Editing a minibinder against an HPt domain-containing protein

The starting design is a 92-residue minibinder that sets two helices and a loop against a mostly helical face of its target, an HPt domain-containing protein from an Acidobacteriota bacterium. All structures and binding outcomes here are computed, not measured.

Target sequence: MRGRKTLDAQALLATVDGDKEFLRRLVDLFFESCPGYLSEMRDSIARGHREGFCKAAHALKGGLGALHADASFDPALQMERIGREGNLAEAGQLQTVLEQELELLRPALTDLAERGAG

Starting design: MVVLRVRLEYEEEGEDRTVEFEIRRAGDRFSLYRVDEDEDLSGPPPSSPFEVLARAALYDLMEALERGDPRGERRALRRLARMARRVRVVEA

Modelled complex:
Amino acid sequence: MRGRKTLDAQALLATVDGDKEFLRRLVDLFFESCPGYLSEMRDSIARGHREGFCKAAHALKGGLGALHADASFDPALQMERIGREGNLAEAGQLQTVLEQELELLRPALTDLAERGAG
Amino acid sequence: MVVLRVRLEYEEEGEDRTVEFEIRRAGDRFSLYRVDEDEDLSGPPPSSPFEVLARAALYDLMEALERGDPRGERRALRRLARMARRVRVVEA
């Protein structure tokens, strides 16, 4: 996990064809939804609600994949796997790692959207 | 009330896929729904990177419709057309 990029900016800009306004929309939508997913995951760990946990982790993984946010994507993928196959009690530390990576991701995406190729 | 239904055909991981959305209006408010998998976009999230990008473009389309902006509508539709193999728009 360590050594992965917070954001593959080149890949993301290619994905959105350098369209700064579309990139901004994508970033806004992701961070609008993100707190709800994180809250659902924390609540699900505390209550043992596997299905809700897995759905929230899957959603975060999908969004992070579209954003080419490798450092955040990897722990989100692992959390999705825990939701399907593992013991939810073991997810807490991994969620802390994910939340730390998301705090790095937010300013990186904001900077890119303001300085995008368009 | 349904304003538009948008059907997107695309390829992901070697498989042909289809997803369908509706833009609905209640009074002055517009909202976006995913209909072909029995899921509501006011609830749980998209299942794939394509759908994440498509949802962003559909929000742009919805907002353009809401403000009566034909240029914004065409821009959003062009984005969808570049992403998908086929885009079908049906007025309801």

On the binder's first helix, Pro49 and Val52 lie against target Ala66, with Val52 also reaching Gly63, while Leu53 and Ala56 meet target Phe22 and Leu26. Binder Tyr59, Asp60 and Glu63 gather around target Arg25. From the second helix, Arg75, Arg79 and Arg82 form salt bridges to the target loop carrying Asp17 and Asp19. Each step edits the best design so far.

Q: Does Leu53→Phe leave binding intact?

A: No, it greatly impairs predicted binding. The leucine touches target Thr15, Phe22, Leu26 and Ala66, and the phenylalanine trades Thr15 and Phe22 for Gly63 and Leu67. Binder Ser47, Pro49 and Val52 also lose contacts, suggesting that the ring, although hydrophobic, changes how the helix seats.

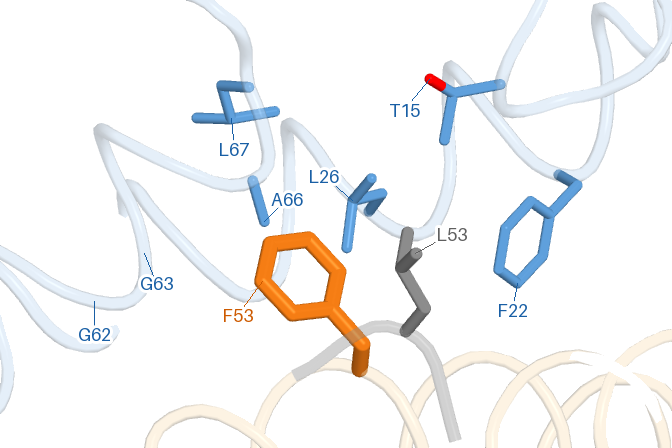
Leu53→Phe, with the old side chain gray, the new one orange, and target residues including Phe22, Leu26 and Leu67 blue. Only one of the repeated predictions is pictured each time, with dashes for its possible hydrogen bonds; the text goes by what most predictions agree on, which may be fewer bonds.

Q: Would Arg55→Thr + Ala57→Asn + Glu63→Lys + Arg79→Phe make the binder better?

A: Probably not; it looks far worse. No reliable pose emerges, so only the old contacts offer clues. The edits remove Arg79's salt bridges to target Asp17 and Asp19 and reverse a charge facing target Arg25, either of which could contribute.

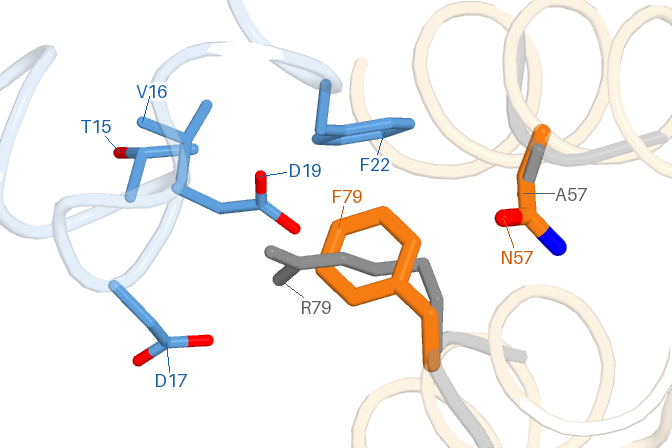
Arg79→Phe and Ala57→Asn, laid onto the earlier pose, with target Asp17, Asp19 and Phe22.

Q: How does binding shift, if at all, with Val52→Trp?

A: It is predicted to shift upward. The valine reaches only target Gly63 and Ala66. The tryptophan spreads across target Leu29, Phe30, Ser33, Tyr37, Ala59, Gly62 and Gly63 and hydrogen-bonds to the Ala59 backbone. The small alanine and glycines probably leave a hollow that the broad indole ring fills. This edit is carried forward.

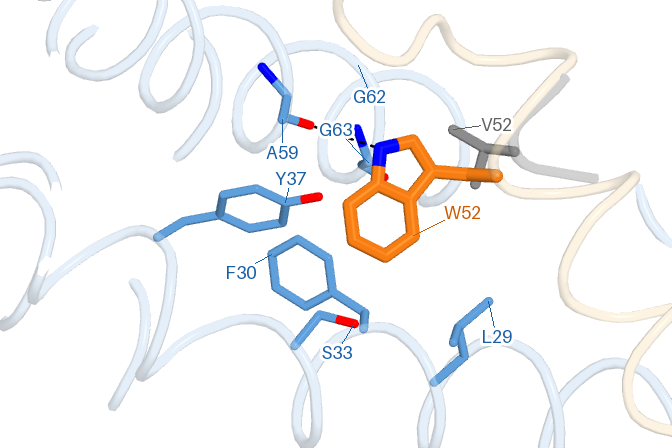
Val52→Trp with target Phe30, Tyr37, Ala59 and Gly63.

Q: Does Pro46→Asp + Ser47→Asp + Ala56→Arg + Asp60→Asn preserve binding?

A: No, modelled binding weakens. Arg56 keeps alanine's contacts with target Phe22 and Leu26 but brings positive charge beside target Arg25, just as Asn60 gives up a salt bridge there. Repulsion is a plausible cause, though binder Trp52 and Leu53 also lose some packing.

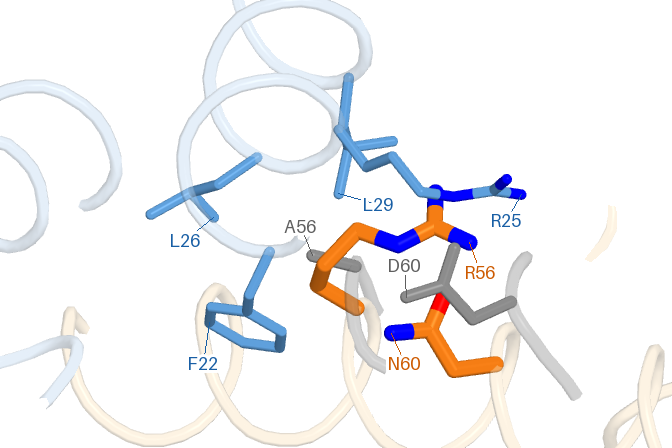
Ala56→Arg and Asp60→Asn with target Phe22, Arg25 and Leu26.

Q: Would Trp52→Arg + Leu53→Glu + Arg55→Ile + Arg79→Val improve the binder?

A: Probably not; it looks far worse, and the binder cannot be placed with confidence. Trp52 and Leu53 cover largely nonpolar target surface, where burying charges is likely costly. Valine also cannot replace Arg79's salt bridges.

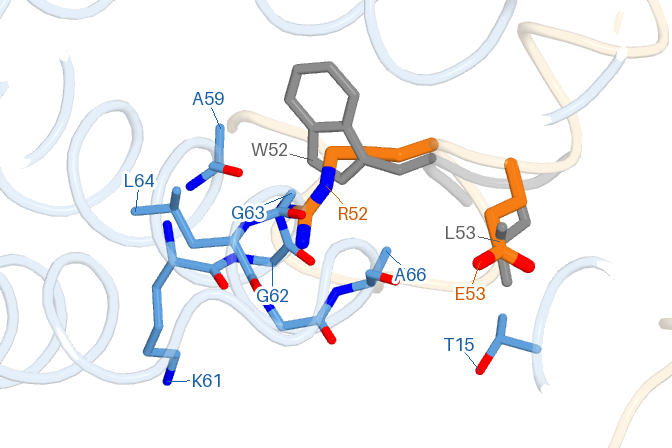
Trp52→Arg and Leu53→Glu, laid onto the earlier pose, with target Ala59, Gly63 and Ala66.

Q: What happens to binding with Thr18→Val + Pro49→Arg + Arg55→Ile + Arg79→Asn?

A: Predicted binding rises. Ile55 rests on target Leu29, which the arginine only grazed, and Arg49 adds target Gly65 to the proline's contacts. Asn79 exchanges salt bridges for a hydrogen bond to target Asp19, while Val18 makes no lasting contact. Binder Pro46 also engages target Leu29 and Tyr37. Better nonpolar cover of Leu29 may help, but no edit is isolated. All four are carried forward.

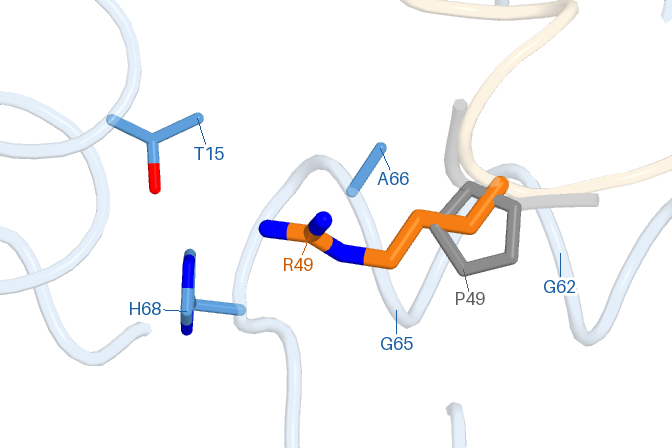
Pro49→Arg with target Gly62, Gly65 and Ala66.

Q: Does Ile55→Val + Ala57→Val + Asp60→Glu + Arg75→Tyr leave binding intact?

A: No, computed binding falls sharply. The valines keep the contacts with target Leu29 and Phe22. Glu60, however, loses the salt bridge to target Arg25 and sits near the like-charged Asp19, while Tyr75 replaces bridges to target Asp19 and Glu21 with a hydrogen bond to Asp19. Together these edits may leave too much unpaired negative charge.

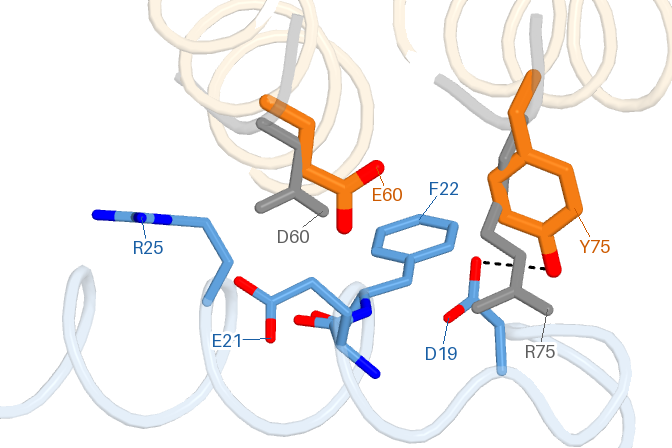
Asp60→Glu and Arg75→Tyr with target Asp19, Glu21 and Arg25.

Q: Would Arg49→Met + Ala56→Asn + Tyr59→Val + Glu63→Val make the binder better?

A: Probably not; it looks far worse, with no dependable pose to inspect. Binder Ala56, Tyr59 and Glu63 all contact target Arg25 beforehand, so the edits may dismantle that cluster. Asparagine may also be a poor match for nonpolar target Phe22 and Leu26.

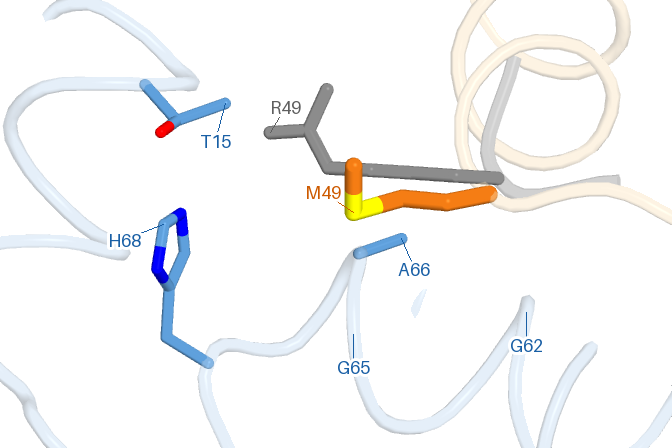
Arg49→Met with target Gly62, Gly65 and Ala66.

Q: How does binding shift, if at all, with Met83→Lys?

A: It shifts downward in the prediction. Methionine leans on target Phe22 from the second helix, whereas lysine finds no stable partner. The aromatic ring appears to favor an uncharged, hydrophobic neighbor here.

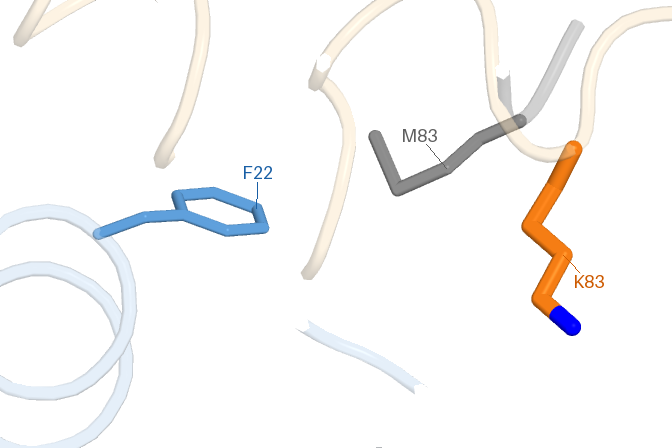
Met83→Lys with target Phe22.

Q: Does Tyr59→Phe preserve binding?

A: Yes, predicted binding is essentially untouched. The ring stays against target Arg25 and also reaches Leu29, so the hydroxyl seems dispensable. The best design so far keeps Tyr59.

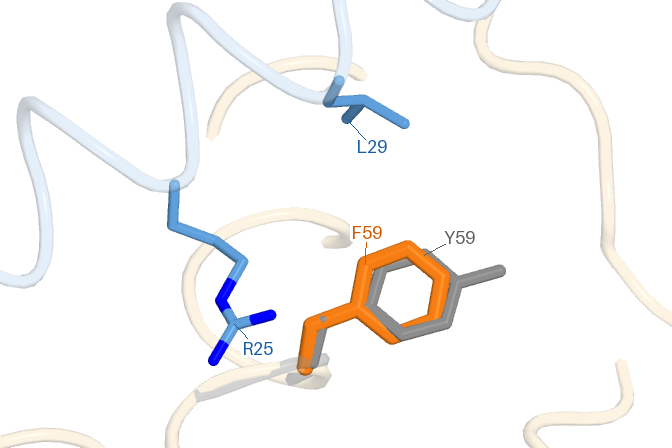
Tyr59→Phe with target Arg25 and Leu29.

Q: Would Ala56→Ile + Ala57→Val + Glu63→Asp + Arg75→Tyr improve the binder?

A: Probably not; it looks far worse. Ile56 keeps its packing and gains a backbone hydrogen bond to target Arg25, but Val57 hardly reaches target Phe22, and the salt bridges from positions 63 and 75 vanish. Binder Tyr59, Asp60 and Asn79 lose contacts too. Branched side chains replacing the alanines may prop the helices apart.

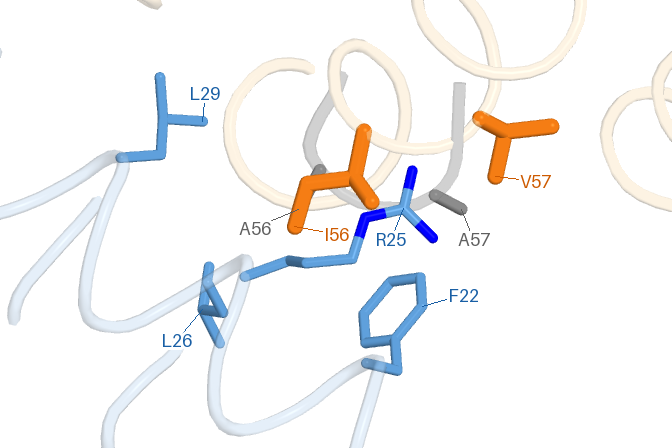
Ala56→Ile and Ala57→Val with target Phe22, Arg25 and Leu26.

Q: What happens to binding with Leu53→Tyr + Tyr59→Arg + Glu63→Leu + Arg75→Gln?

A: Predicted binding drops steeply. Tyr53 hydrogen-bonds to the backbone of target Ala66 but leaves Phe22, as does binder Met83. Arg59 gains a salt bridge to target Glu32, while Leu63 and Gln75 give up the bridges at their positions. The loss of Phe22 echoes Leu53→Phe, hinting again that a ring fits poorly here.

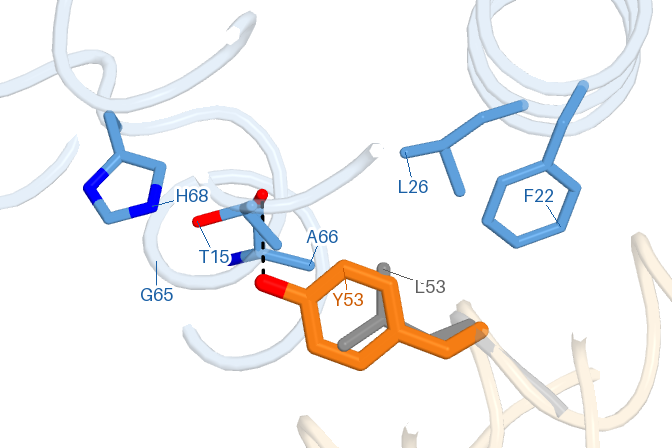
Leu53→Tyr with target Thr15, Phe22, Leu26 and Ala66.

Q: Does Ser31→Val + Ser48→Asp + Asp60→Ser + Glu63→Asp leave binding intact?

A: Yes, and it improves predicted binding. Ser60 gives up a salt bridge to target Arg25, but Asp63 pairs with both Arg24 and Arg25, where the glutamate reached only Arg25. Binder Glu13 and Arg67 gain bridges to target Lys61 and Glu21, respectively. Val31 and Asp48 make little or no contact. The gain may reflect better charge pairing overall, and all four edits are carried forward.

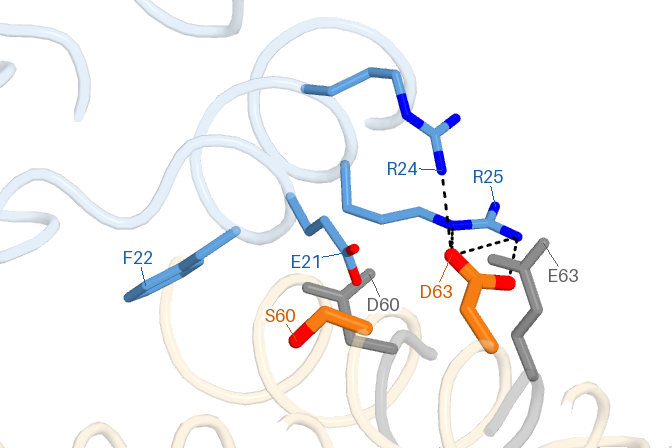
Asp60→Ser and Glu63→Asp with target Glu21, Arg24 and Arg25.

Q: Would Asp48→Glu + Arg49→His + Asp63→His + Arg82→Tyr make the binder better?

A: Probably not; it looks far worse. Glu48 gains a hydrogen bond to target His58, but His49 loses target Gly62. His63 offers a hydrogen bond in place of the bridges to target Arg24 and Arg25, and Tyr82 lets go of target Thr15 and Asp17. The bridges from binder Glu13 and Arg67 also disappear, so lost charge pairing is a likely contributor.

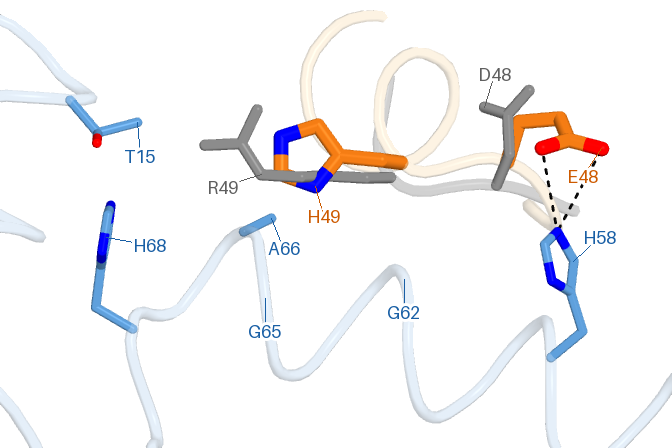
Arg49→His and Asp48→Glu with target His58, Gly62 and Ala66.

Q: How does binding shift, if at all, with Ser60→Asn?

A: It shows no real shift in the prediction. Serine only brushes the target, while asparagine hydrogen-bonds to target Arg25 and the backbone of Glu21. These bonds may simply replace ones to water. Ser60 stays.

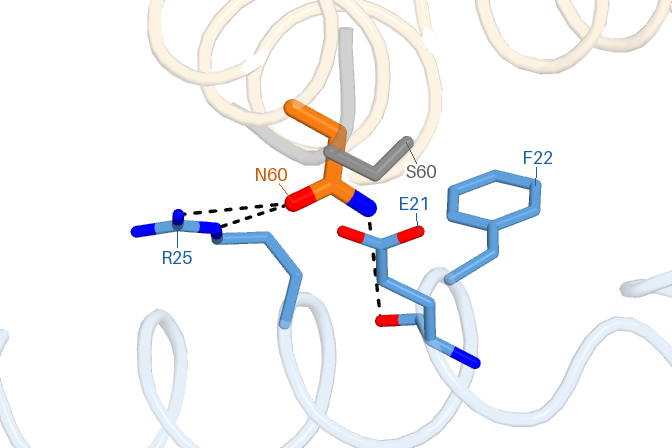
Ser60→Asn with target Glu21, Phe22 and Arg25.

Q: Does Arg49→Leu preserve binding?

A: Yes, modelled binding is about the same. Both side chains lie across target Gly62, Gly65 and Ala66, which suggests that this patch does not need the positive charge. Arg49 is retained.

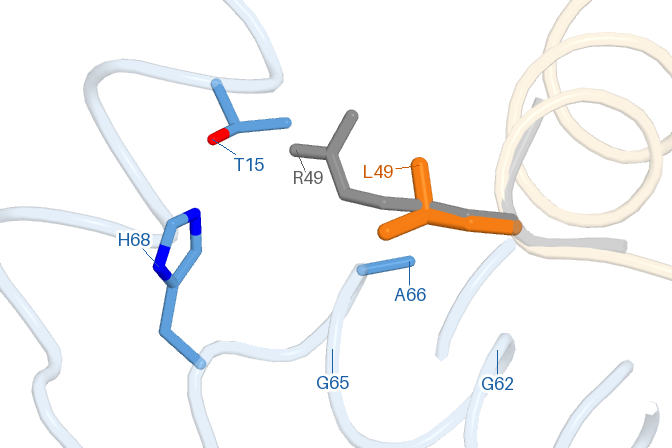
Arg49→Leu with target Gly62, Gly65 and Ala66.

Q: Would Ile55→Val + Tyr59→Glu + Arg75→Lys + Asn79→Phe improve the binder?

A: Probably not; it looks worse. Val55 and Glu59 still touch target Leu29 and Arg25, respectively. Lys75 bridges to target Asp19 but not Glu21, and Phe79 keeps target Phe22 but loses the hydrogen bond to Asp19. Binder Leu53 also slips off Phe22, so several small losses may add up.

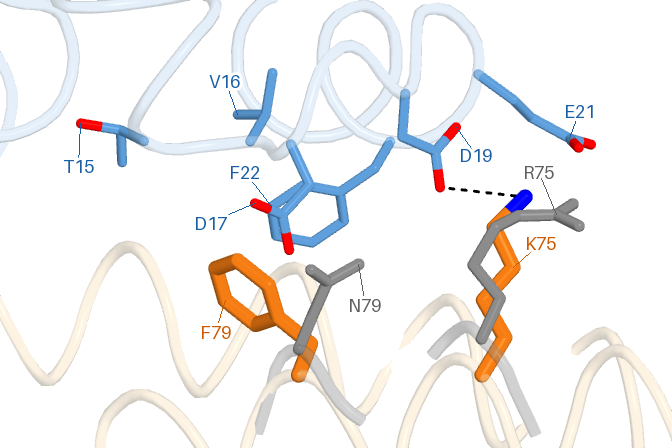
Asn79→Phe and Arg75→Lys with target Asp19, Glu21 and Phe22.

Q: What happens to binding with Arg75→Glu?

A: Predicted binding holds about level. The salt bridges to target Asp19 and Glu21 disappear, and a like charge sits near Asp19, so the contacts do not explain the result. Water may screen these charges. The best design so far keeps Arg75.

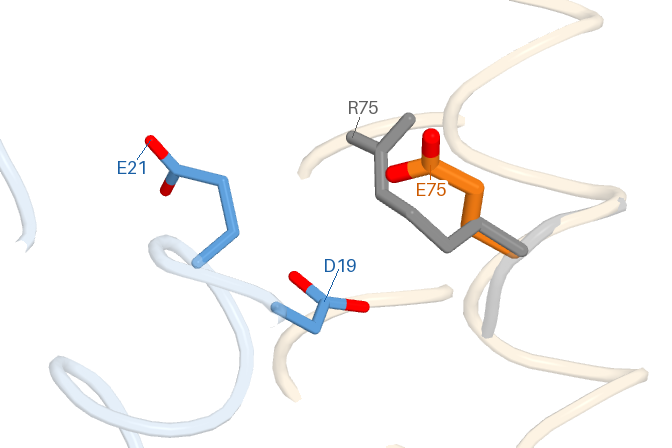
Arg75→Glu with target Asp19 and Glu21.

Q: Does Asp48→Tyr + Arg49→Met + Ile55→Asn + Tyr59→Leu leave binding intact?

A: No, it impairs predicted binding. Tyr48 settles against target His58, which the aspartate only grazed, and the other edited positions keep their partners. The contacts give no clear cause, though polar Asn55 may suit target Leu29 less well than isoleucine does.

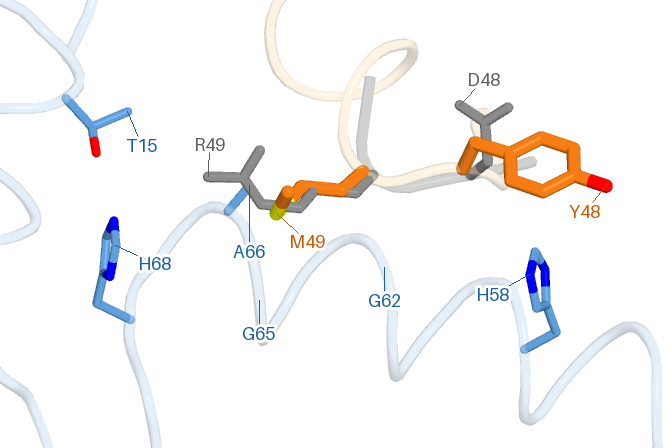
Arg49→Met and Asp48→Tyr with target His58, Gly62 and Ala66.

The best design overall carries Thr18→Val + Ser31→Val + Ser48→Asp + Pro49→Arg + Val52→Trp + Arg55→Ile + Asp60→Ser + Glu63→Asp + Arg79→Asn. It is predicted to bind far better than the start, with a confidently modelled interface.

Final design: MVVLRVRLEYEEEGEDRVVEFEIRRAGDRFVLYRVDEDEDLSGPPPSDRFEWLAIAALYSLMDALERGDPRGERRALRNLARMARRVRVVEA

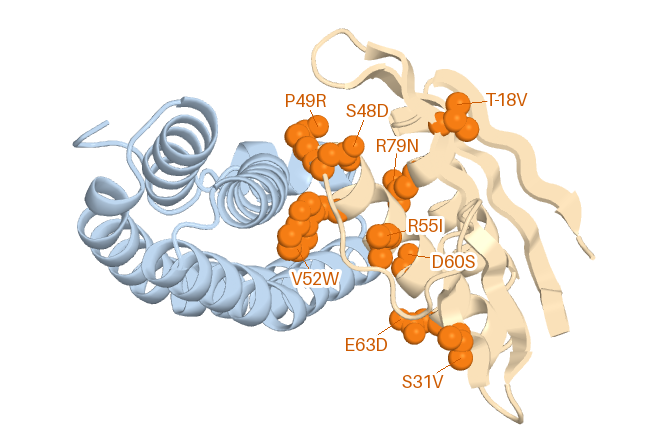
The final complex, with the target pale blue, the binder pale orange, and side chains that differ from the start as orange spheres.

The predictions favor a hydrophobic core built on the binder's first helix. Tryptophan at 52, the only edit to bring a gain alone, spans the surface from target Phe30 and Tyr37 to Gly62 and Gly63. Leucine at 53, alanines at 56 and 57, and the second helix's methionine at 83 surround target Phe22, while isoleucine at 55 covers target Leu29.

Around that core, the favored design pairs Asp63 with target Arg24 and Arg25 and sets Asn79 and Arg82 against the target's acidic loop. Support for these choices, as for positions 55 to 57, comes only from grouped edits. Other binder positions are forgiving: 49 accepts leucine, 59 phenylalanine, 60 asparagine and 75 even glutamate.

The predictions argue against a ring at 53 or lysine at 83 and, more tentatively, against charges at 52 and 53 or larger side chains at 56 and 57. They favor preserving the close nonpolar fit over adding hydrogen bonds around its edge.